# Side-chain swaps in a nanobody against a streptococcal 8-oxo-dGTP diphosphatase

The site on this Streptococcus 8-oxo-dGTP diphosphatase posed a problem of mixed chemistry. Its helix and loops placed hydrophobic side chains among acidic and basic ones, so a binder had to cover nonpolar surface while accommodating the neighbouring charges.

Target sequence: MSKNHFKLYAAVFPIIQDQNGNILLHRRQNTGYMDGFWDLAGTGHIDPNETATEALIRECQEELGIEIQAEALELIHTVHRTGQEDDFPYIYLYFKVSDFNGKPQIMEEKKNAELVWFAPDHLPDLMIEDRKIAILKALAGTIYQEWRT

Starting nanobody: DVQLVESGGGLVQPGGSLRLSCAYSGSGYKIFIIDWYRQAPGKERELVAGIFFAPPGYADSTNYADSVKGRFTISRDSAKNTVYLQMNSLKPEDTAVYYCNAVAAPGVRVGQYWGQGTQVTVSS

The two are predicted to dock like this:
């Protein structure tokens, strides 16, 4: 019998900052999850045979139309989320993006209503709460969290 | 700068209760999160409980380490600028120095701020 190890999903989350340290967010629409709320843009799952940095670069190109070099990425925060009986556990990898080429724009207009820069101390009230917490802790230098539920 | 002062530590018997207070102050800073950490002798500092400050009219969000869930409760009194940690059913394993931590910022630089700590000793 083969041994089965516990498995979880992995997703990448870019904290993209402009020259003034503002963070790029998008307002979700037509996704079926937290629609109308602000979230990090350029997020997604790691695909088969992809590293975390490759996934982040791909997602940012697909969703925002920007080009990021791997050298501009720094892993600054990790969340192990385990939870609900109908919900799969995750590792969330948050990367600081220090540089990019191109102008961020909505490439998936059906799922993204707006794309806006926010100061970290004035993040919008209608924001996915665990994303807001993760961003604030990441920027404050916390490298790891666990979420249960 | 943000100032954090812990109080309420002491000696208590197993099964007893204590309430820790974290009084926070400072001008020109926005506090987003207050966490309680603890450090036992010879051990690494560990997160015990945290509270995320919600906007007015919304409930704060809380989280707990598995080892304290169901026994400890974190809460906030914004009128007194104080976060509490109610510790019930205390065990010898809860013996540690307890530290208050704030995540706060003016503008784009988010940072962490620590109190001096308060000793909790659970012993018969």
């Amino acid at each position: 019998m083969s041994k089965n190890h516990f498995k979880l999903y992995a997703a990448v989350f870019p904290i993209i900052q402009d020259q003034n340290g503002n963070i790029l967010l998008h307002r979700r629409q037509n996704t079926g999850y937290m629609d109308g709320f602000w979230d990090l843009a350029g997020t997604g799952h790691i695909d088969p045979n992809e590293t975390a940095t490759e996934a982040l670069i791909r997602e940012c190109q697909e969703e925002l139309g920007i080009e990021i070099q791997a050298e501009a990425l720094e892993l600054i925060h990790t969340v192990h989320r385990t939870g609900q009986e109908d919900d799969f556990p995750y590792i969330y990898l948050y990367f600081k993006v220090s540089d990019f080429n191109g102008k961020p724009q909505i490439m998936e207009e059906k799922k993204n209503a707006e794309l806006v820069w926010f100061a970290p101390d004035h993040l919008p009230d209608l924001m996915i709460e665990d994303r807001k917490i993760a961003i604030l802790k990441a920027l404050a230098g916390t490298i790891y969290q666990e979420w249960r539920t | 700068d943000v100032q954090l002062v812990e109080s309420g530590g002491g000696l208590v018997q197993p099964g007893g209760s204590l309430r820790l207070s974290c009084a926070y102050s400072g001008s020109g800073y926005k506090i987003f999160i207050i966490d309680w950490y603890r450090q036992a002798p010879g051990k690494e500092r560990e997160l015990v409980a945290g509270i995320f400050f919600a906007p007015p009219g919304y409930a704060d969000s809380t989280n707990y380490a598995d080892s304290v869930k169901g026994r400890f409760t974190i809460s906030r009194d914004s009128a007194k600028n104080t976060v509490y940690l109610q510790m019930n059913s205390l065990k010898p394993e809860d013996t540690a120095v307890y530290y208050c931590n704030a995540v706060a910022a003016p503008g784009v630089r988010v940072g962490q701020y620590w109190g001096q700590g308060t000793q909790v000793t659970v012993s018969s």

All structures and outcomes were computational predictions, untested by experiment. Numbering runs sequentially along each chain and follows no antibody scheme. Every swap was made in the nanobody, on the parent sequence, meaning the best design at that point.

## Round 1: p.Phe52Tyr and p.Val103Thr

Phe52 in CDR2 lay against target Glu129, Lys132 and Ile133, and Val103 in CDR3 against target Leu136 and Ala140. Introducing a hydroxyl at both positions sharply reduced predicted binding. No reliable complex emerged. Burying polar groups may have been costly, but neither swap was tested alone.

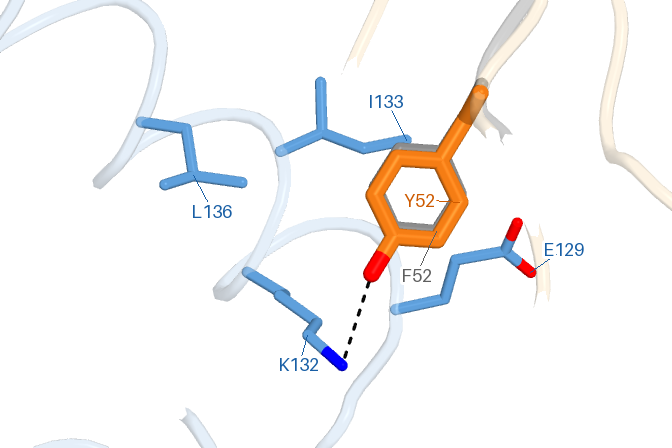
p.Phe52Tyr near target Glu129, Lys132 and Ile133, with the old side chain gray, the new one orange and target residues blue. Here and below, any dashes link polar atoms that lie close in one sampled model; the discussion ignores those that don't recur across predictions.

## Round 2: p.Val110Lys and p.Gln112Leu

In CDR3, Val110 covered target Leu136, Leu139 and Ala140, while Gln112 hydrogen-bonded to target Thr142 and the Ala140 backbone. Predicted binding was greatly reduced, and the nanobody could not be placed with confidence. A charge on nonpolar surface, lost hydrogen bonds, or both could have been responsible.

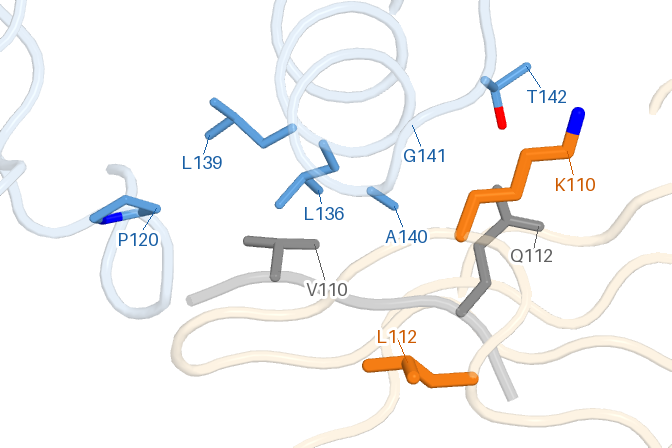
p.Val110Lys and p.Gln112Leu overlaid on the parent's pose, near target Leu136, Leu139, Ala140 and Thr142.

## Round 3: p.Ala54Arg

Ala54 in CDR2 had no stable contact with the target. Arginine improved predicted binding and entered the parent sequence. It formed a salt bridge with target Glu129, while nanobody Pro55 lost contact with target Asp125. The longer reach probably helped, although this round did not separate size from charge.

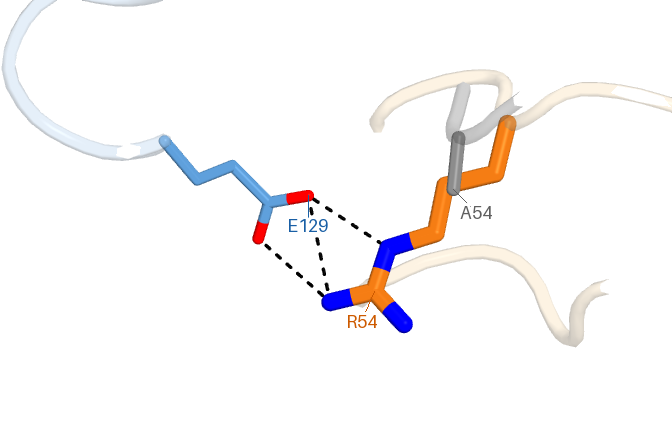
p.Ala54Arg beside target Glu129.

## Round 4: p.Ile33Phe

Ile33 in CDR1 rested on target Ile133 and Lys137. With phenylalanine, predicted binding was strongly reduced. The ring kept both contacts and added target Leu136, so the contacts alone did not explain the loss; it may have been too bulky against the helix.

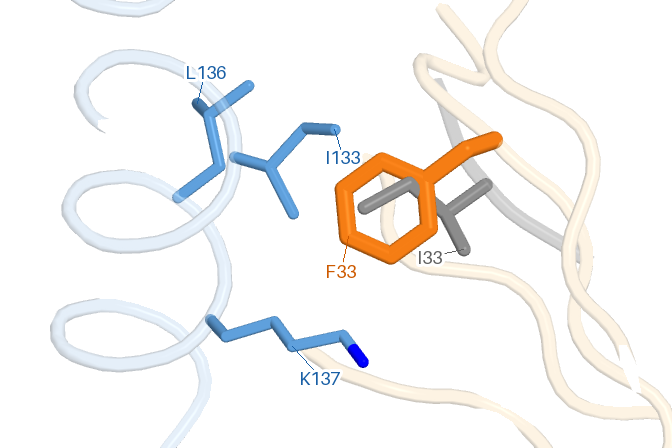
p.Ile33Phe with target Ile133, Leu136 and Lys137.

## Round 5: p.Pro55Ser

Pro55 in CDR2 no longer touched the target consistently. Serine left predicted binding essentially unchanged and was not adopted in this round. It hydrogen-bonded to target Asp125, a gain perhaps offset by the cost of displacing water.

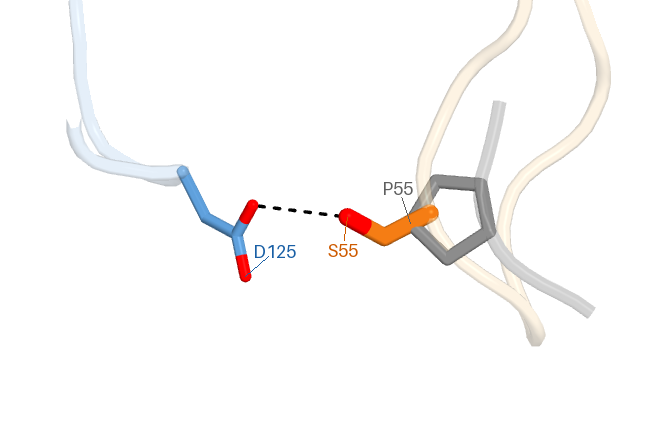
p.Pro55Ser beside target Asp125.

## Round 6: p.Asp35Phe and p.Val110Ile

Asp35 in CDR1 formed a salt bridge with target Lys137, and nanobody Val110 sat on target Leu136, Leu139 and Ala140. The pair severely reduced predicted binding, leaving no dependable binding geometry. Loss of the charge pair was a plausible cause, though added bulk at either position could have contributed.

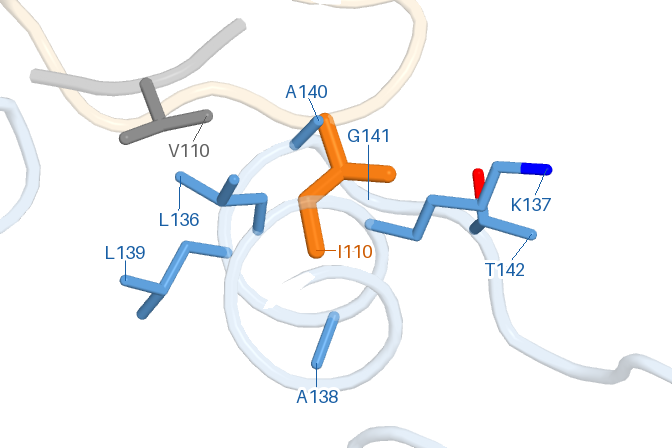
p.Val110Ile overlaid on the parent's pose, near target Leu136, Leu139 and Ala140.

## Round 7: p.Pro55Gly and p.Gln112Phe

Nanobody Pro55 lacked a steady partner, whereas Gln112 hydrogen-bonded to target Ala140 and Thr142. A large reduction in predicted binding followed. Gly55 stayed unengaged, and Phe112 lay against target Ala140, Gly141 and Thr142 without hydrogen bonds. Those missing bonds or a looser CDR2 might explain the result.

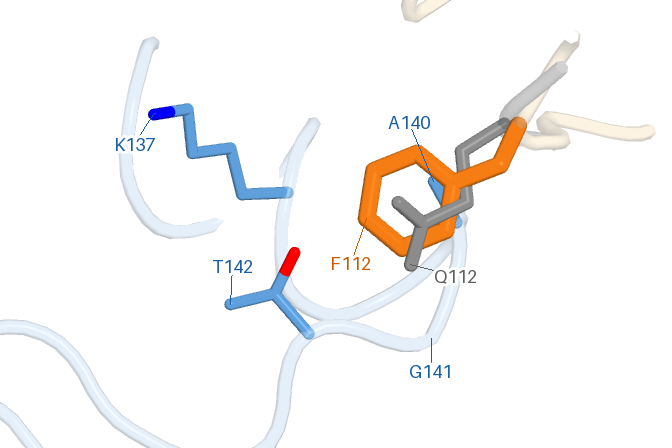
p.Gln112Phe with target Ala140, Gly141 and Thr142.

## Round 8: p.Pro55Ser and p.Pro106Arg

Neither Pro55 in CDR2 nor Pro106 in CDR3 held a lasting target contact. Predicted binding improved, and both swaps were carried forward. Ser55 hydrogen-bonded to target Asp125, while Arg106 only grazed target Asp121. Nanobody Phe32 gained target Lys132, and nanobody Ala105 gained target Pro120 and Asp121, although Lys30 and Val108 of the nanobody lost contacts.

Because serine alone had been neutral, the gain appeared to require p.Pro106Arg, possibly through a reshaped CDR3.

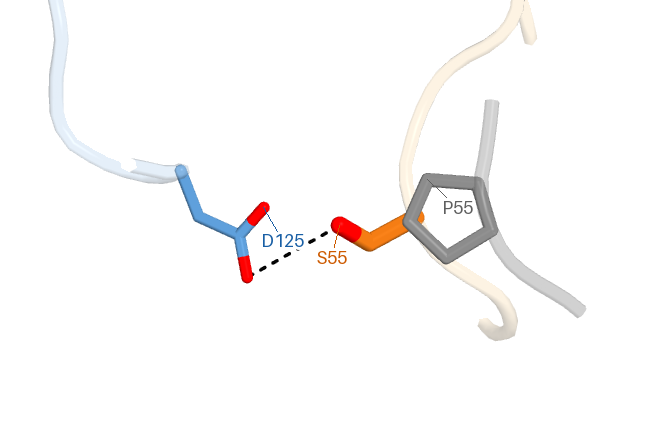
p.Pro55Ser next to target Asp125.

## Round 9: p.Asp35Leu

Nanobody Asp35, the partner of target Lys137, was exchanged for a nonpolar residue of similar size. Predicted binding was drastically reduced, and no convincing complex was modelled. The lysine had probably been left without a countercharge.

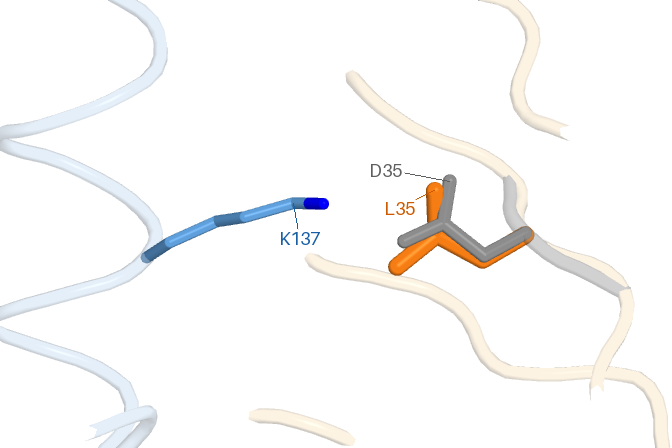
p.Asp35Leu overlaid on the parent's pose, beside target Lys137.

## Round 10: p.Val103Leu

Val103 in CDR3 touched target Leu136 and Ala140. Lengthening it reduced predicted binding. Leucine contacted target Leu136 and Lys137, while nanobody Phe32, Ile33 and Ser61 lost their contacts with target Asp121, Lys137 and Glu129, respectively. The extra bulk may have displaced its neighbours.

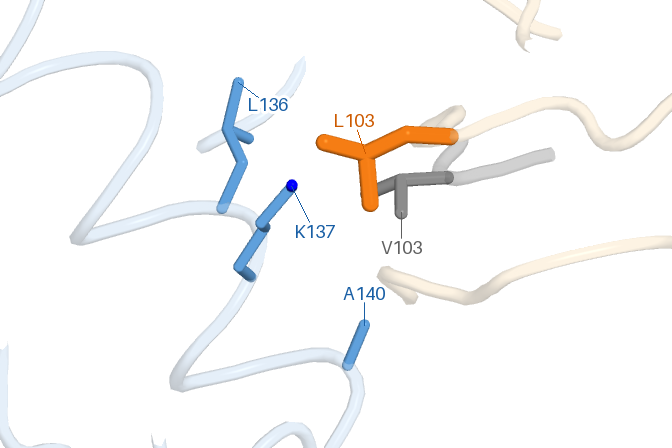
p.Val103Leu with target Leu136, Lys137 and Ala140.

## Round 11: p.Phe32Val and p.Phe52Arg

Phe32 in CDR1 spanned target Asp121, Lys132 and Leu136, and nanobody Phe52 met target Glu129, Lys132 and Ile133. Replacing both rings reduced predicted binding. Val32 retained only target Leu136, and Arg52 kept target Glu129 and Ile133 but approached the like-charged Lys137. Thinner packing or repulsion may have outweighed contacts gained elsewhere with target Asp121 and Asp125.

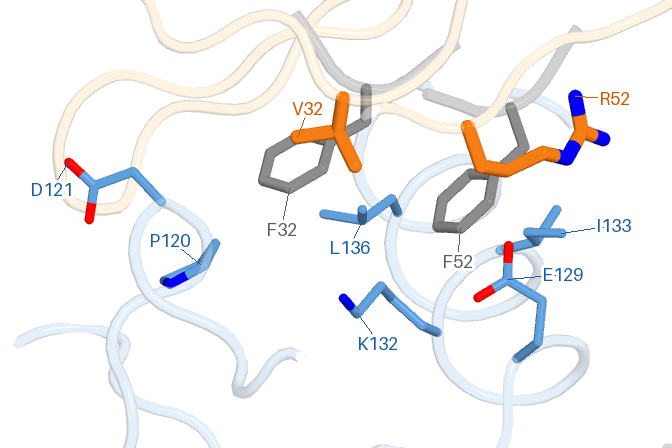
p.Phe32Val and p.Phe52Arg among target Asp121, Glu129, Lys132, Ile133 and Leu136.

## Round 12: p.Phe32Trp and p.Phe52Leu

The same phenylalanines, which both touched target Lys132, became tryptophan and leucine. Predicted binding was improved, and the pair joined the parent sequence. Trp32 kept the old contacts, added target His122 and Leu123, and hydrogen-bonded to the target's Pro120 backbone. Leu52 preserved the contacts of Phe52. The indole's wider coverage offered a likely explanation, but neither swap was isolated.

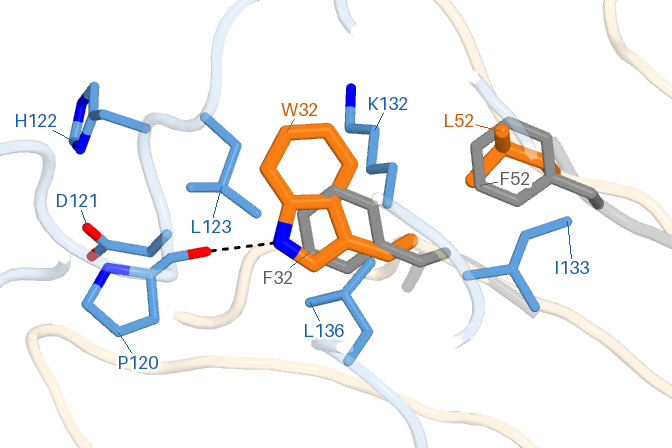
p.Phe32Trp and p.Phe52Leu among target Pro120, His122, Leu123, Lys132 and Ile133.

## Round 13: p.Asp35Ala

Nanobody Asp35, still paired with target Lys137, was trimmed to alanine. Predicted binding was heavily reduced, with no trustworthy placement of the nanobody. Since a small residue fared like the larger ones, the missing carboxylate seemed a better explanation than crowding.

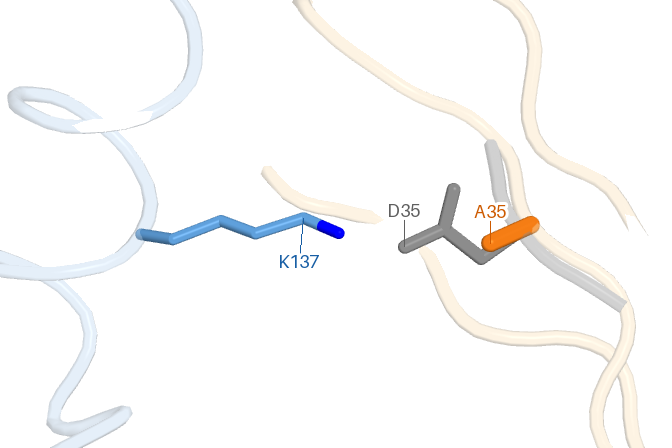
p.Asp35Ala overlaid on the parent's pose, beside target Lys137.

## Round 14: p.Ser55Arg and p.Tyr58Arg

In CDR2, Ser55 hydrogen-bonded to target Asp125, and Tyr58 leaned on target Asp125 and Leu126. Predicted binding was about the same, so the parent sequence stood. Arg55 kept the backbone hydrogen bond but not the side-chain one. Arg58 gained a salt bridge and a hydrogen bond with target Asp125 but lost Leu126. These changes apparently cancelled.

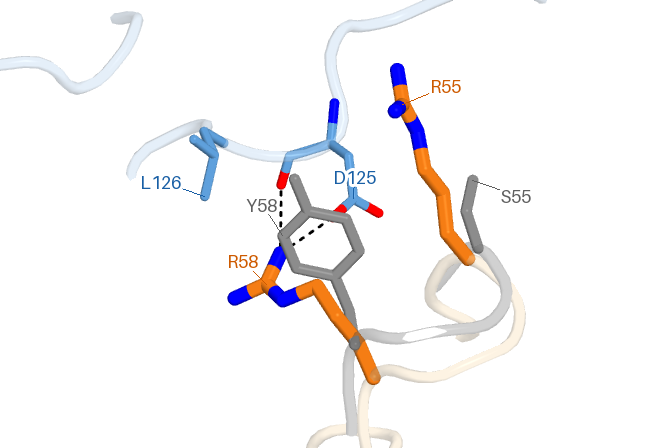
p.Ser55Arg and p.Tyr58Arg with target Asp125 and Leu126.

## Round 15: p.Ile33Leu and p.Gly111Tyr

Nanobody Ile33 contacted target Ile133, Leu136 and Lys137, while Gly111 in CDR3 brushed target Ala140. The swaps left predicted binding effectively unchanged and were not kept. Both new residues reproduced the old contacts, which probably explained the tolerance, although framework Asp66 lost its salt bridge with target Arg148.

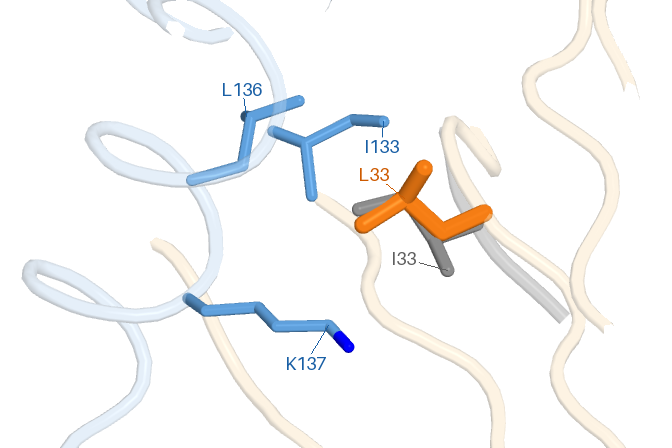
p.Ile33Leu with target Ile133, Leu136 and Lys137.

## Round 16: p.Arg54Leu

Arg54 in CDR2 was salt-bridged to target Glu129. Leucine made no appreciable difference to predicted binding, and arginine was retained. Leu54 only skimmed target Asp125, Glu129 and Lys132. The bridge therefore seemed dispensable, and the earlier gain over alanine may have reflected size more than charge.

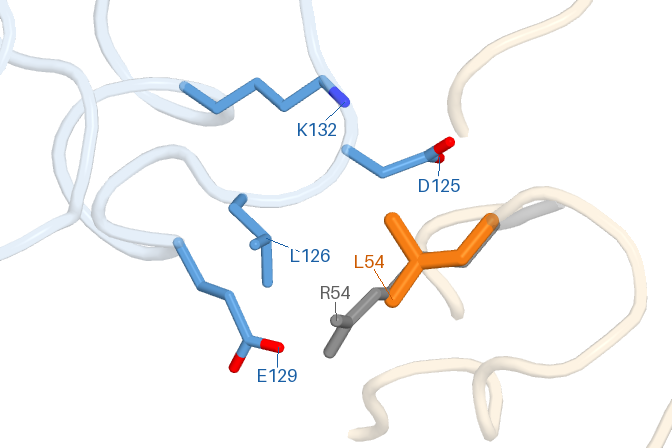
p.Arg54Leu near target Asp125, Glu129 and Lys132.

## The resulting design and the target's preferences

The best design came from round 12. It carried p.Phe32Trp, p.Phe52Leu, p.Ala54Arg, p.Pro55Ser and p.Pro106Arg, and its predicted binding was greatly improved over the start, with a confidently modelled interface.

Final nanobody: DVQLVESGGGLVQPGGSLRLSCAYSGSGYKIWIIDWYRQAPGKERELVAGILFRSPGYADSTNYADSVKGRFTISRDSAKNTVYLQMNSLKPEDTAVYYCNAVAARGVRVGQYWGQGTQVTVSS

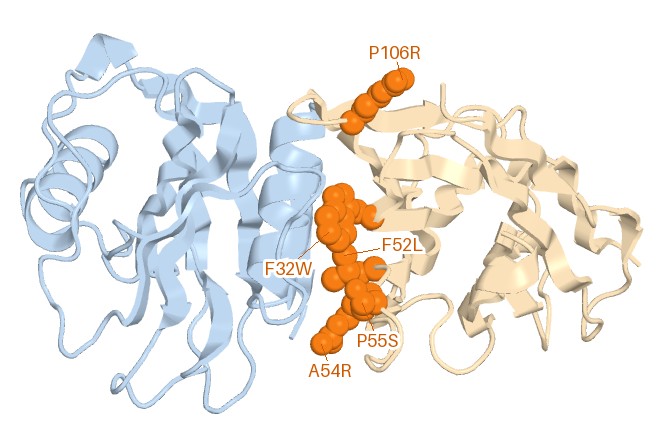
The whole final complex, with the target pale blue, the nanobody pale orange and side chains that differ from the start as orange spheres.

The predictions favored a hydrophobic face against target Ile133, Leu136, Leu139 and Ala140, together with nanobody Asp35 opposite target Lys137. On the nanobody, that face was best served by modest aliphatic residues: isoleucine or leucine at 33, and valine at 103 and 110. Tryptophan at 32, paired with leucine at 52, extended coverage onto the target's loop, and Gln112 supplied hydrogen bonding. Positions 54, 55 and 58 tolerated varied chemistry, and arginine at 106 helped alongside serine at 55.

The predictions argued against removing Asp35, placing phenylalanine at 33 or enlarging Val103. With less certainty, because the swaps came in pairs, they also disfavored a small residue at 32, polar or charged groups at 52, 103 and 110, and nonpolar replacements for Gln112.